Scientist: This site on SarZ, an HTH-type transcriptional regulator, mixes greasy helical surfaces with charged side chains, many of them acidic. How can an antibody Fv cover the first while satisfying the second?

The target sequence: MGISKENSFKYRLLQSCKCFKMRKASRVVTQYYDKKLKPCKIKITQFSILSLLATGESKTLNALSEDLLMDRTTLTRSLDILFKDKLIEKVKVDDARKRIVKLTEKGFKILDQAIPLWREAEEEILDECKKYDFSVI

The starting Fv: VH: QVQLVQSGAEVKKPGASVKVSCKASGYDFTDYFMHWVRQAPGQGLEWVGWIYPGFIFAFYAQKFRGRVTMTRDTSISTAYMELSRLRSDDTAVYYCAREPREKKIIYFDYWGRGTLVTVSS VL: QAVLTQPPSVSGAPGQRVTISCTGSSSNTGAINAVHWYQQLPGTAPKLLIYGNNKRPSGVPDRFSGSKSGTSASLAITGLQAEDEADYYCQSYLKSGSAVVFGGGTQLTVL

A model of the two together, with the target as the first chain:
Amino acid sequence: MGISKENSFKYRLLQSCKCFKMRKASRVVTQYYDKKLKPCKIKITQFSILSLLATGESKTLNALSEDLLMDRTTLTRSLDILFKDKLIEKVKVDDARKRIVKLTEKGFKILDQAIPLWREAEEEILDECKKYDFSVI
Amino acid sequence: QVQLVQSGAEVKKPGASVKVSCKASGYDFTDYFMHWVRQAPGQGLEWVGWIYPGFIFAFYAQKFRGRVTMTRDTSISTAYMELSRLRSDDTAVYYCAREPREKKIIYFDYWGRGTLVTVSS
Amino acid sequence: QAVLTQPPSVSGAPGQRVTISCTGSSSNTGAINAVHWYQQLPGTAPKLLIYGNNKRPSGVPDRFSGSKSGTSASLAITGLQAEDEADYYCQSYLKSGSAVVFGGGTQLTVL
């Protein structure tokens, strides 16, 4: 029942954890961008993939994984959503080991609509973050 | 104090590529969009695209997609524009221009002095 | 494709007022967003003159002014001086295509 003075102090230190503050900041930022992108029915991670393909050139899954610092499992799930929505398509290549994707015309259209919304989030995010204590960042 | 210093003039043959540089100083290079705008001799201004140096985002005018690549090196605060498969009508002065951090509007407060790219056979 | 239309040339005598129009048209829209203006002296890069329709950056004389009404924007230059002889460009942002667009330019001659 009783909490010792040393146990109470010990557990209060965990509440100031830098890892927790960084993960909270990430969730706040991600949720804000996802909210802004909601009219386009894509999330910020999907926006990031589309923007990398915006040159009109195809990219390998390895290149996307490296550019996004995203593990293969997470990337594959995001790509599956984009394939289902027909925003990206596979490119046929001679080397069957390479999986290569590019934007479709629909993908470009969605990206064009999403860019202004993303720019709004960029303009607003620092003010949004002021509502939380992220001082260690 | 904001300065955009561009690379020197280039002469190229049709079919070649050119890479123009723009070194930024006097501000935080990663916090501002950088645009590229070109001007053919005796002609008006034509927007090529932008890069967001804080991340890997670039976006190109439809006319240039497939021929232009915009990159940057944040360690030296330098933006690059590479244009491939050059044609004679790519002869122009290529400007880099900074977009200030102003909400809901896009304009260019500082410009490089331009890089003349001449494409001739 | 979206177009910003400017007169190709205007002229005025020293001390006079001149205006330069910028009218947006597009197959998708008839309105223009915020309009910005640049001065390009012969042989030089463009220089920001007016932004956000009517705002002057530091160092631009107050004899330069901008306005926007409906589908049209205007740059006014009062007290015209010889050094104002330059090309003038309007510029806007097309939300529908995420594109920057410039007008064709107006050559100002001081008589």
């Amino acid at each position: 029942m009783g909490i010792s003075k040393e146990n109470s102090f010990k557990y209060r230190l965990l509440q100031s954890c830098k890892c927790f503050k960084m993960r909270k900041a990430s969730r706040v930022v991600t949720q804000y961008y996802d909210k802004k992108l909601k009219p386009c029915k894509i999330k910020i991670t999907q926006f990031s993939i589309l923007s990398l393909l915006a040159t009109g050139e195809s990219k390998t899954l390895n290149a996307l994984s490296e550019d996004l610092l995203m593990d293969r499992t997470t990337l594959t799930r995001s790509l599956d959503i984009l394939f289902k929505d027909k925003l990206i398509e596979k490119v046929k290549v001679d080397d069957a080991r390479k999986r290569i994707v590019k934007l479709t015309e629909k993908g470009f259209k969605i990206l064009d609509q999403a860019i202004p919304l993303w720019r709004e989030a960029e303009e607003e995010i620092l003010d949004e973050c002021k509502k939380y204590d992220f001082s260690v960042i | 104090q904001v300065q955009l210093v561009q690379s020197g003039a280039e002469v190229k043959k049709p079919g070649a590529s050119v890479k123009v540089s723009c070194k930024a100083s006097g501000y935080d290079f990663t916090d501002y969009f950088m645009h590229w705008v070109r001007q053919a001799p005796g002609q008006g201004l034509e927007w090529v695209g932008w890069i967001y140096p804080g991340f890997i985002f670039a976006f190109y005018a439809q006319k240039f997609r497939g021929r232009v690549t915009m990159t940057r090196d944040t360690s030296i605060s330098t933006a690059y524009m590479e244009l491939s498969r050059l044609r004679s009508d790519d002869t122009a002065v290529y400007y880099c221009a900074r977009e200030p951090r102003e909400k809901k509007i896009i304009y260019f407060d500082y410009w490089g002095r331009g890089t003349l790219v001449t494409v001739s056979s | 494709q979206a177009v910003l239309t400017q007169p190709p040339s205007v002229s005025g005598a020293p001390g006079q007022r001149v205006t330069i129009s910028c009218t947006g048209s597009s197959s998708n829209t008839g309105a223009i967003n915020a309009v910005h203006w640049y001065q390009q002296l012969p042989g030089t890069a463009p220089k920001l003159l007016i932004y956000g329709n009517n705002k002057r950056p530091s160092g631009v004389p107050d004899r330069f002014s901008g306005s926007k009404s409906g589908t049209s924007a205007s740059l006014a230059i009062t007290g015209l001086q010889a050094e104002d002889e330059a090309d003038y460009y309007c510029q806007s942002y097309l939300k529908s295509g995420s594109a920057v667009v410039f007008g064709g330019g107006t050559q100002l001659t001081v008589l």

Colleague: Every structure and binding effect we discuss is a computed prediction, not a measurement. Numbering runs sequentially along each chain, with no antibody scheme, and VH or VL marks the binder's residues. Each trial is compared with the parent sequence, the best design up to that point.

Scientist: VH Tyr52 lies against target Trp118 and hydrogen-bonds to Glu122. What does Y52W do?

Colleague: It ranks worse. Tryptophan still meets target Trp118 but loses the bond to Glu122, so the tyrosine hydroxyl probably matters.

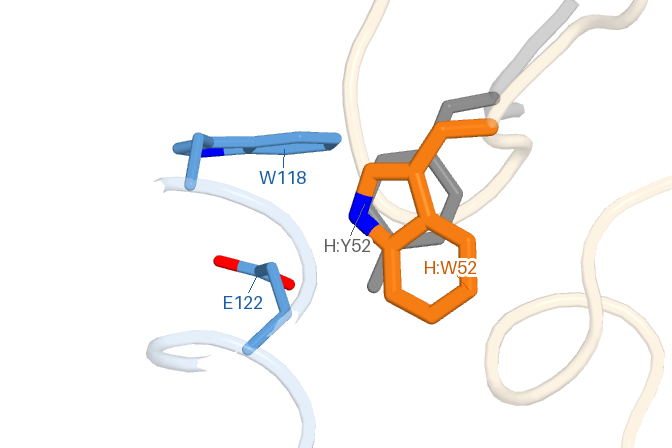
VH Y52W with target Trp118 and Glu122, showing the old side chain in gray, the new one in orange and target residues in blue. Dashes in these pictures mark polar contacts in a single prediction; the discussion ignores those that don't recur across predictions.

Scientist: VH Lys103 touches target Glu123 and forms a salt bridge with Asp127. What about K103Y?

Colleague: That ranks worse, and no reliable pose emerges. Removing a positive charge beside these acids is a plausible cause.

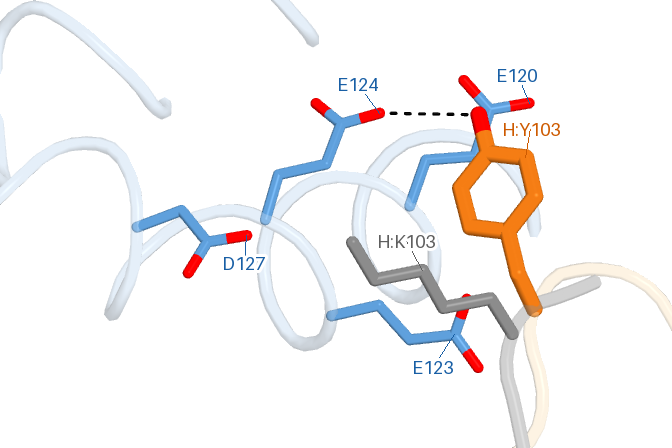
VH K103Y with target Glu120, Glu123, Glu124 and Asp127.

Scientist: VL Ser98 hydrogen-bonds to the backbone of target Asp112 and contacts Ile115. How does S98D fare?

Colleague: It ranks far worse. The binding geometry is uncertain, but the new carboxylate may repel target Asp112.

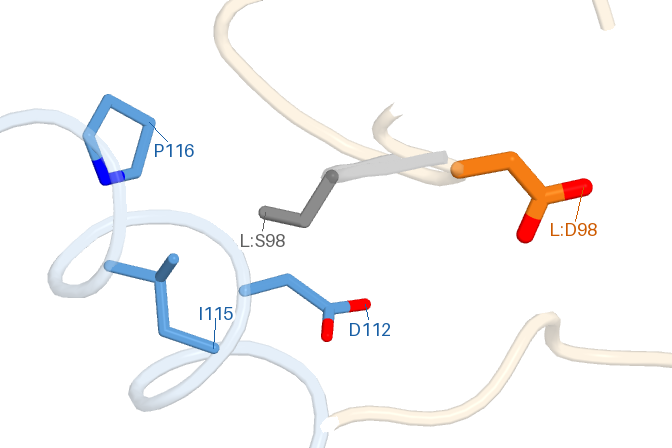
VL S98D with target Asp112, Ile115 and Pro116.

Scientist: VH Phe33 rests on target Trp118 and Arg119. And F33L?

Colleague: The design ranks worse. Leucine only grazes target Arg119 and misses Trp118. New contacts elsewhere, with target Thr55 and Asp112, apparently cannot make up for the broad ring.

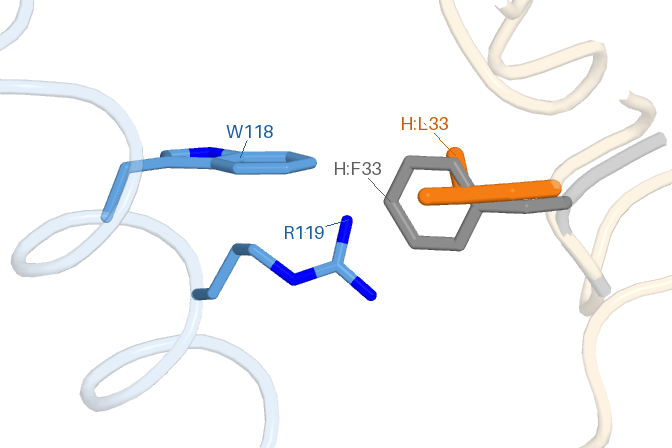
VH F33L with target Trp118 and Arg119.

Scientist: VH Ala58 lightly brushes target Ser51 and Ala54. What happens with A58L?

Colleague: It ranks worse, without a dependable pose. There may be too little room for leucine.

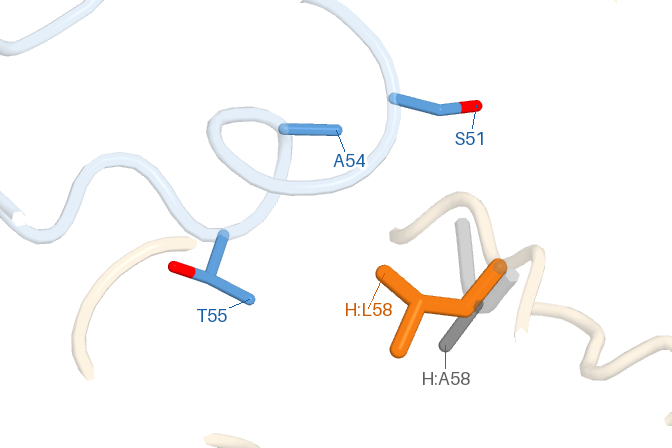
VH A58L with target Ser51, Ala54 and Thr55.

Scientist: VL Tyr93 makes glancing contact with target Ile115, Pro116 and Arg119. What of Y93S?

Colleague: This ranks better and becomes the parent sequence. Serine has no lasting target contact, but VH Phe57 gains target Ile115 in place of Ser48, and VH Phe59 reaches target Asp112. VL Ser98 rearranges its bonding to that aspartate, while VH Lys103 loses its salt bridge. Removing the bulky ring may let neighbouring loops settle.

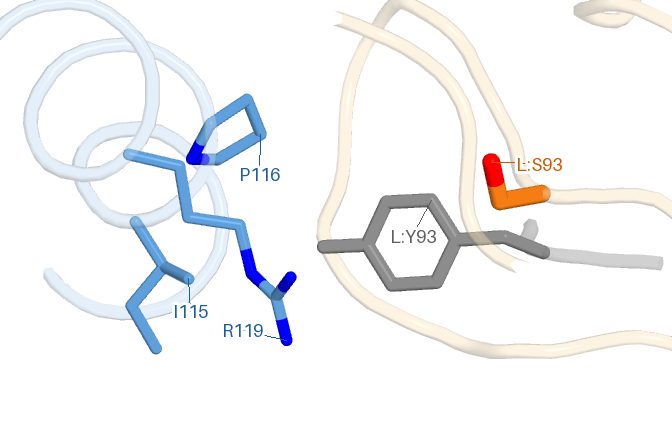
VL Y93S with target Ile115, Pro116 and Arg119.

Scientist: VL Leu94, in CDR-L3, has no persistent target contact. Does L94D matter?

Colleague: It ranks worse. Aspartate also stays off the target, yet VL Ser98 loses its hydrogen bonds to target Asp112, suggesting an indirect effect on the loop.

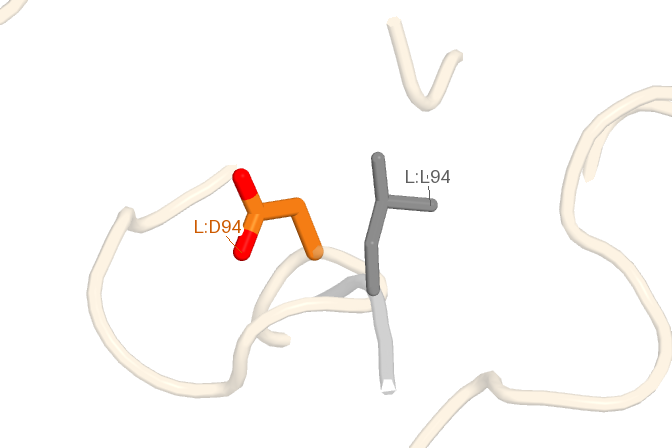
VL L94D, with no target residue near enough to draw.

Scientist: VL Ser96 just reaches target Gln113. How about S96G?

Colleague: Glycine ranks worse. It skims target Pro116 and Arg119, and VH Arg65 gains a salt bridge to target Asp112. However, VL Ser98 loses its bonds to that aspartate, and VH Phe57 trades target Ile115 for Ser48. A more flexible loop may be responsible.

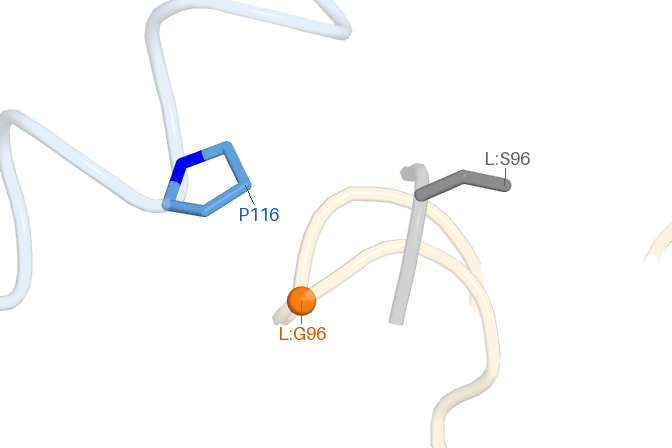
VL S96G with target Pro116, the old binder laid onto the new pose.

Scientist: VL Ser98 now bonds to target Asp112 through both backbone and side chain, and touches Ile115. What does S98T give?

Colleague: It ranks about the same, so serine stays. Threonine keeps those contacts and adds target Pro116, to no evident benefit.

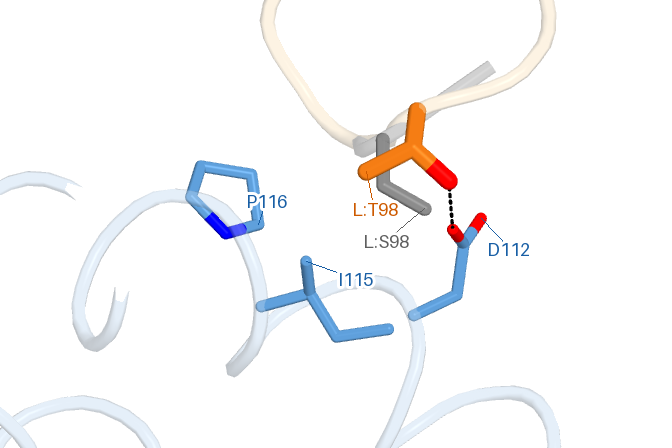
VL S98T with target Asp112, Ile115 and Pro116.

Scientist: VH Ile56, in CDR-H2, grazes target Leu52. And I56P?

Colleague: Proline ranks better and is carried forward. It holds no target contact itself, but VH Ala58 and Tyr60 gain hydrogen bonds to target Thr55, and the alanine also nestles against it. Proline's restricted backbone may favor a loop shape that presents these neighbours.

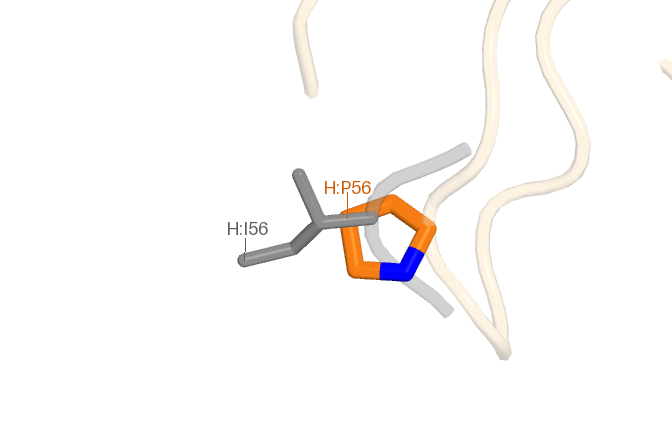
VH I56P, with no target residue near enough to draw.

Scientist: VH Phe57 sits among target Phe47, Ser51, Leu111, Ile115 and Trp118. What follows from F57M?

Colleague: The ranking hardly moves, and phenylalanine stays. Methionine keeps all those partners except Trp118, so a flexible hydrophobic chain seems adequate.

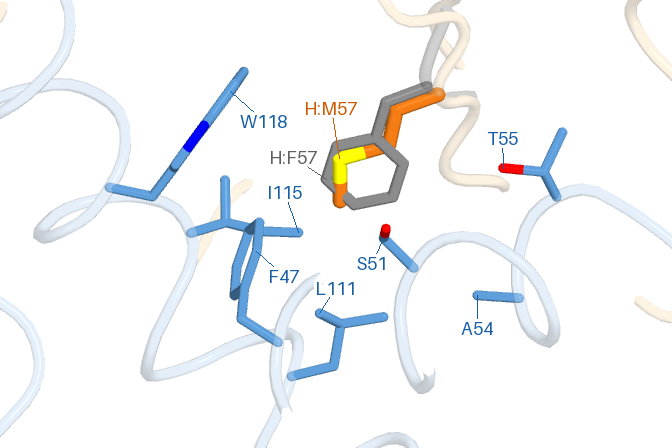
VH F57M with target residues including Phe47, Ser51, Leu111, Ile115 and Trp118.

Scientist: VL Ser98 still bonds to target Asp112 and touches Ile115. What does S98T do in the present parent sequence?

Colleague: Here it ranks better and is kept. Threonine makes the same contacts as serine, so they don't explain the gain. Only VH I56P separates this from the earlier comparison, which suggests that the effect depends on the background.

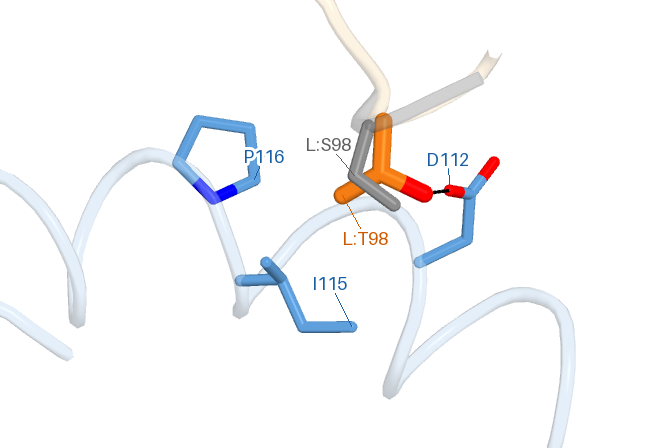
VL S98T with target Asp112, Ile115 and Pro116.

Scientist: VH Trp50 leans on target Ile115. How does W50K compare?

Colleague: It ranks far worse, with no trustworthy pose. Lysine probably makes a poor substitute for a large ring beside a nonpolar side chain, since burying charge is costly.

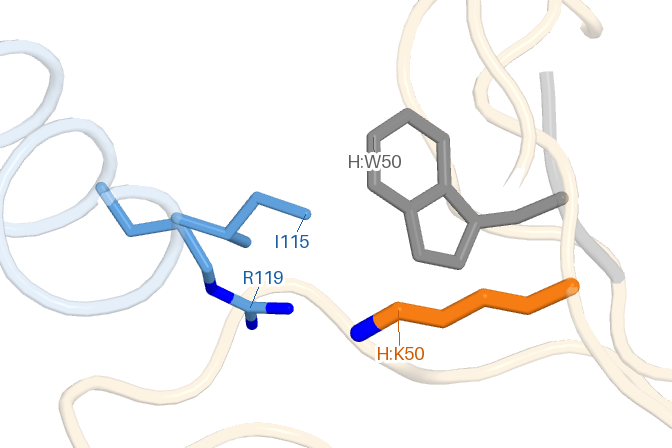
VH W50K with target Ile115 and Arg119.

Scientist: VL Leu94 still lacks a stable target contact. What about L94D in this background?

Colleague: Again it ranks worse. Aspartate finds no partner, VL Thr98 loses its backbone bond to target Asp112, and VH Phe59 leaves target Leu111, although VH Phe55 gains target Phe47 and Ser48. In both backgrounds, the acid seems to unsettle CDR-L3.

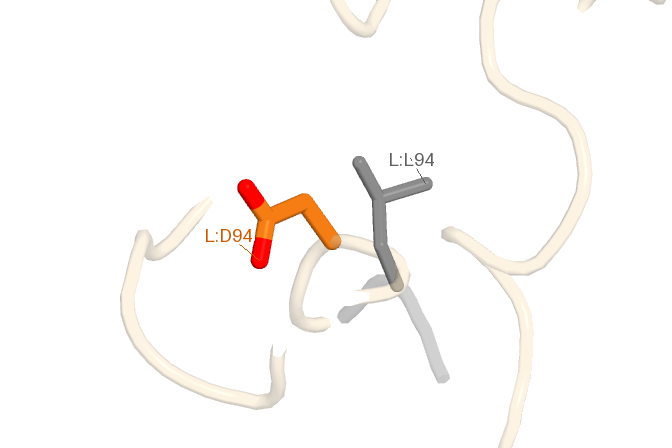
VL L94D, with no target residue near enough to draw.

Scientist: VL Thr98 hydrogen-bonds to target Asp112 and lies against Ile115. What comes of T98F?

Colleague: That design ranks far worse. The ring contacts target Ile115, Pro116 and Arg119, but the bonds to Asp112 vanish. Among other shifts, VH Ala58 loses its bond to target Thr55. The bulk likely displaces the binder while removing a polar anchor.

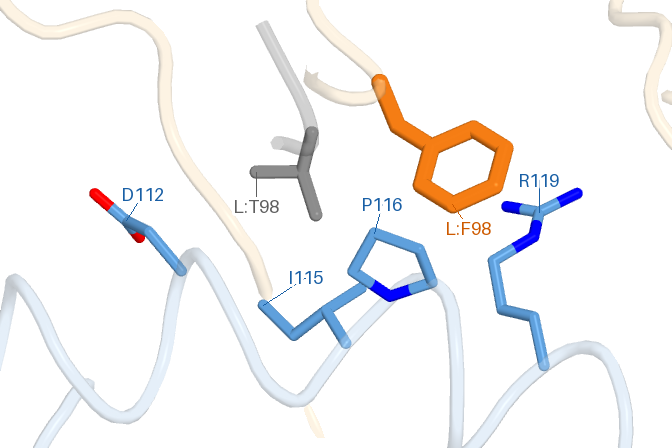
VL T98F with target Asp112, Ile115, Pro116 and Arg119.

Scientist: VH Phe108, in CDR-H3, has no consistent target contact. And F108V?

Colleague: It ranks about level and is not adopted. Valine also stays clear of the target, which fits the lack of change.

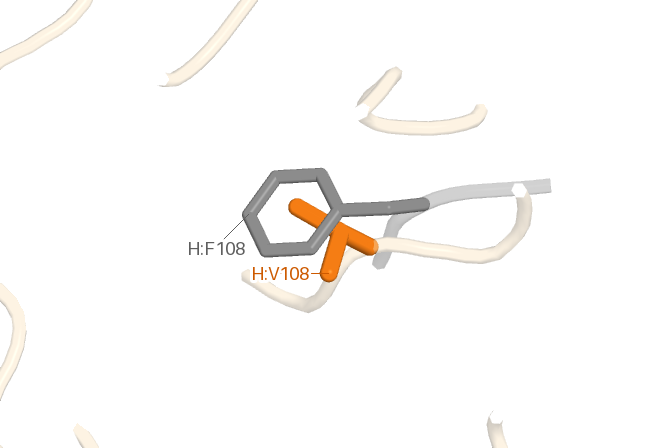
VH F108V, with no target residue near enough to draw.

Scientist: Back at VL Thr98, with its bonds to target Asp112 and contact with Ile115, what does T98N do?

Colleague: The ranking is essentially unchanged, so threonine remains. Asparagine preserves those interactions, suggesting that a compact neutral amide can stand in for the hydroxyl.

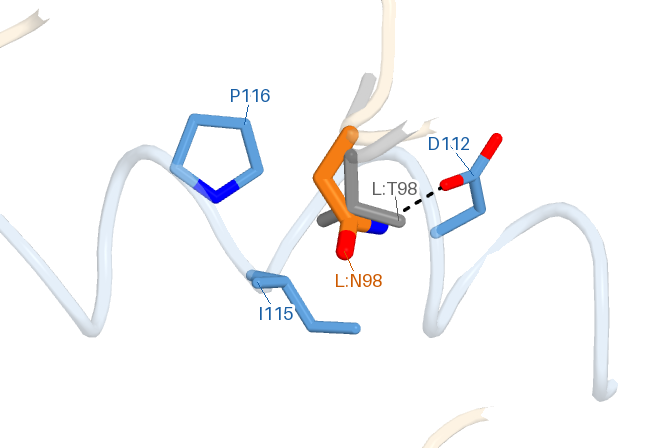
VL T98N with target Asp112, Ile115 and Pro116.

Scientist: Which design is best overall?

Colleague: The one carrying VH I56P and VL Y93S+S98T. It ranks far better than the start, and its interface is predicted with confidence.

Its sequence: VH: QVQLVQSGAEVKKPGASVKVSCKASGYDFTDYFMHWVRQAPGQGLEWVGWIYPGFPFAFYAQKFRGRVTMTRDTSISTAYMELSRLRSDDTAVYYCAREPREKKIIYFDYWGRGTLVTVSS VL: QAVLTQPPSVSGAPGQRVTISCTGSSSNTGAINAVHWYQQLPGTAPKLLIYGNNKRPSGVPDRFSGSKSGTSASLAITGLQAEDEADYYCQSSLKSGTAVVFGGGTQLTVL

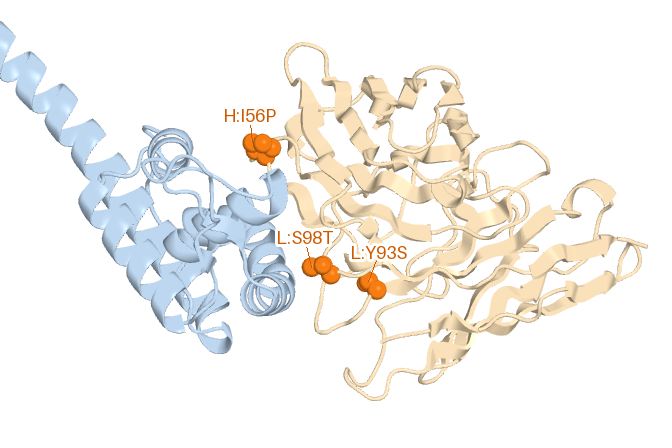
The whole final complex, with the target pale blue, the binder pale orange and side chains that differ from the start as orange spheres.

Scientist: What does this target want from a binder?

Colleague: The predictions favor a hydrophobic cover over target Leu111, Ile115 and Trp118, supplied by VH Phe33, Trp50, Tyr52, Phe55, Phe57 and Phe59. Methionine is tolerated at VH 57, whereas VH 33 prefers phenylalanine to leucine, and VH 52 prefers tyrosine, which also bonds to target Glu122.

Around that patch they favor polar anchors. VL 98 suits a small, neutral hydrogen-bonding residue, such as threonine or asparagine, facing target Asp112. VH Ala58 and Tyr60 hold target Thr55, apparently helped by proline at VH 56. VH Arg65 and Glu99 form modelled salt bridges with target Glu105 and Arg119 respectively, though no trial tests them. Serine is preferred to tyrosine at VL 93, and lysine to tyrosine at VH 103.

The predictions argue against aspartate at VL 94 or 98, lysine at VH 50, glycine at VL 96, and bulky side chains at VH 58 or VL 98.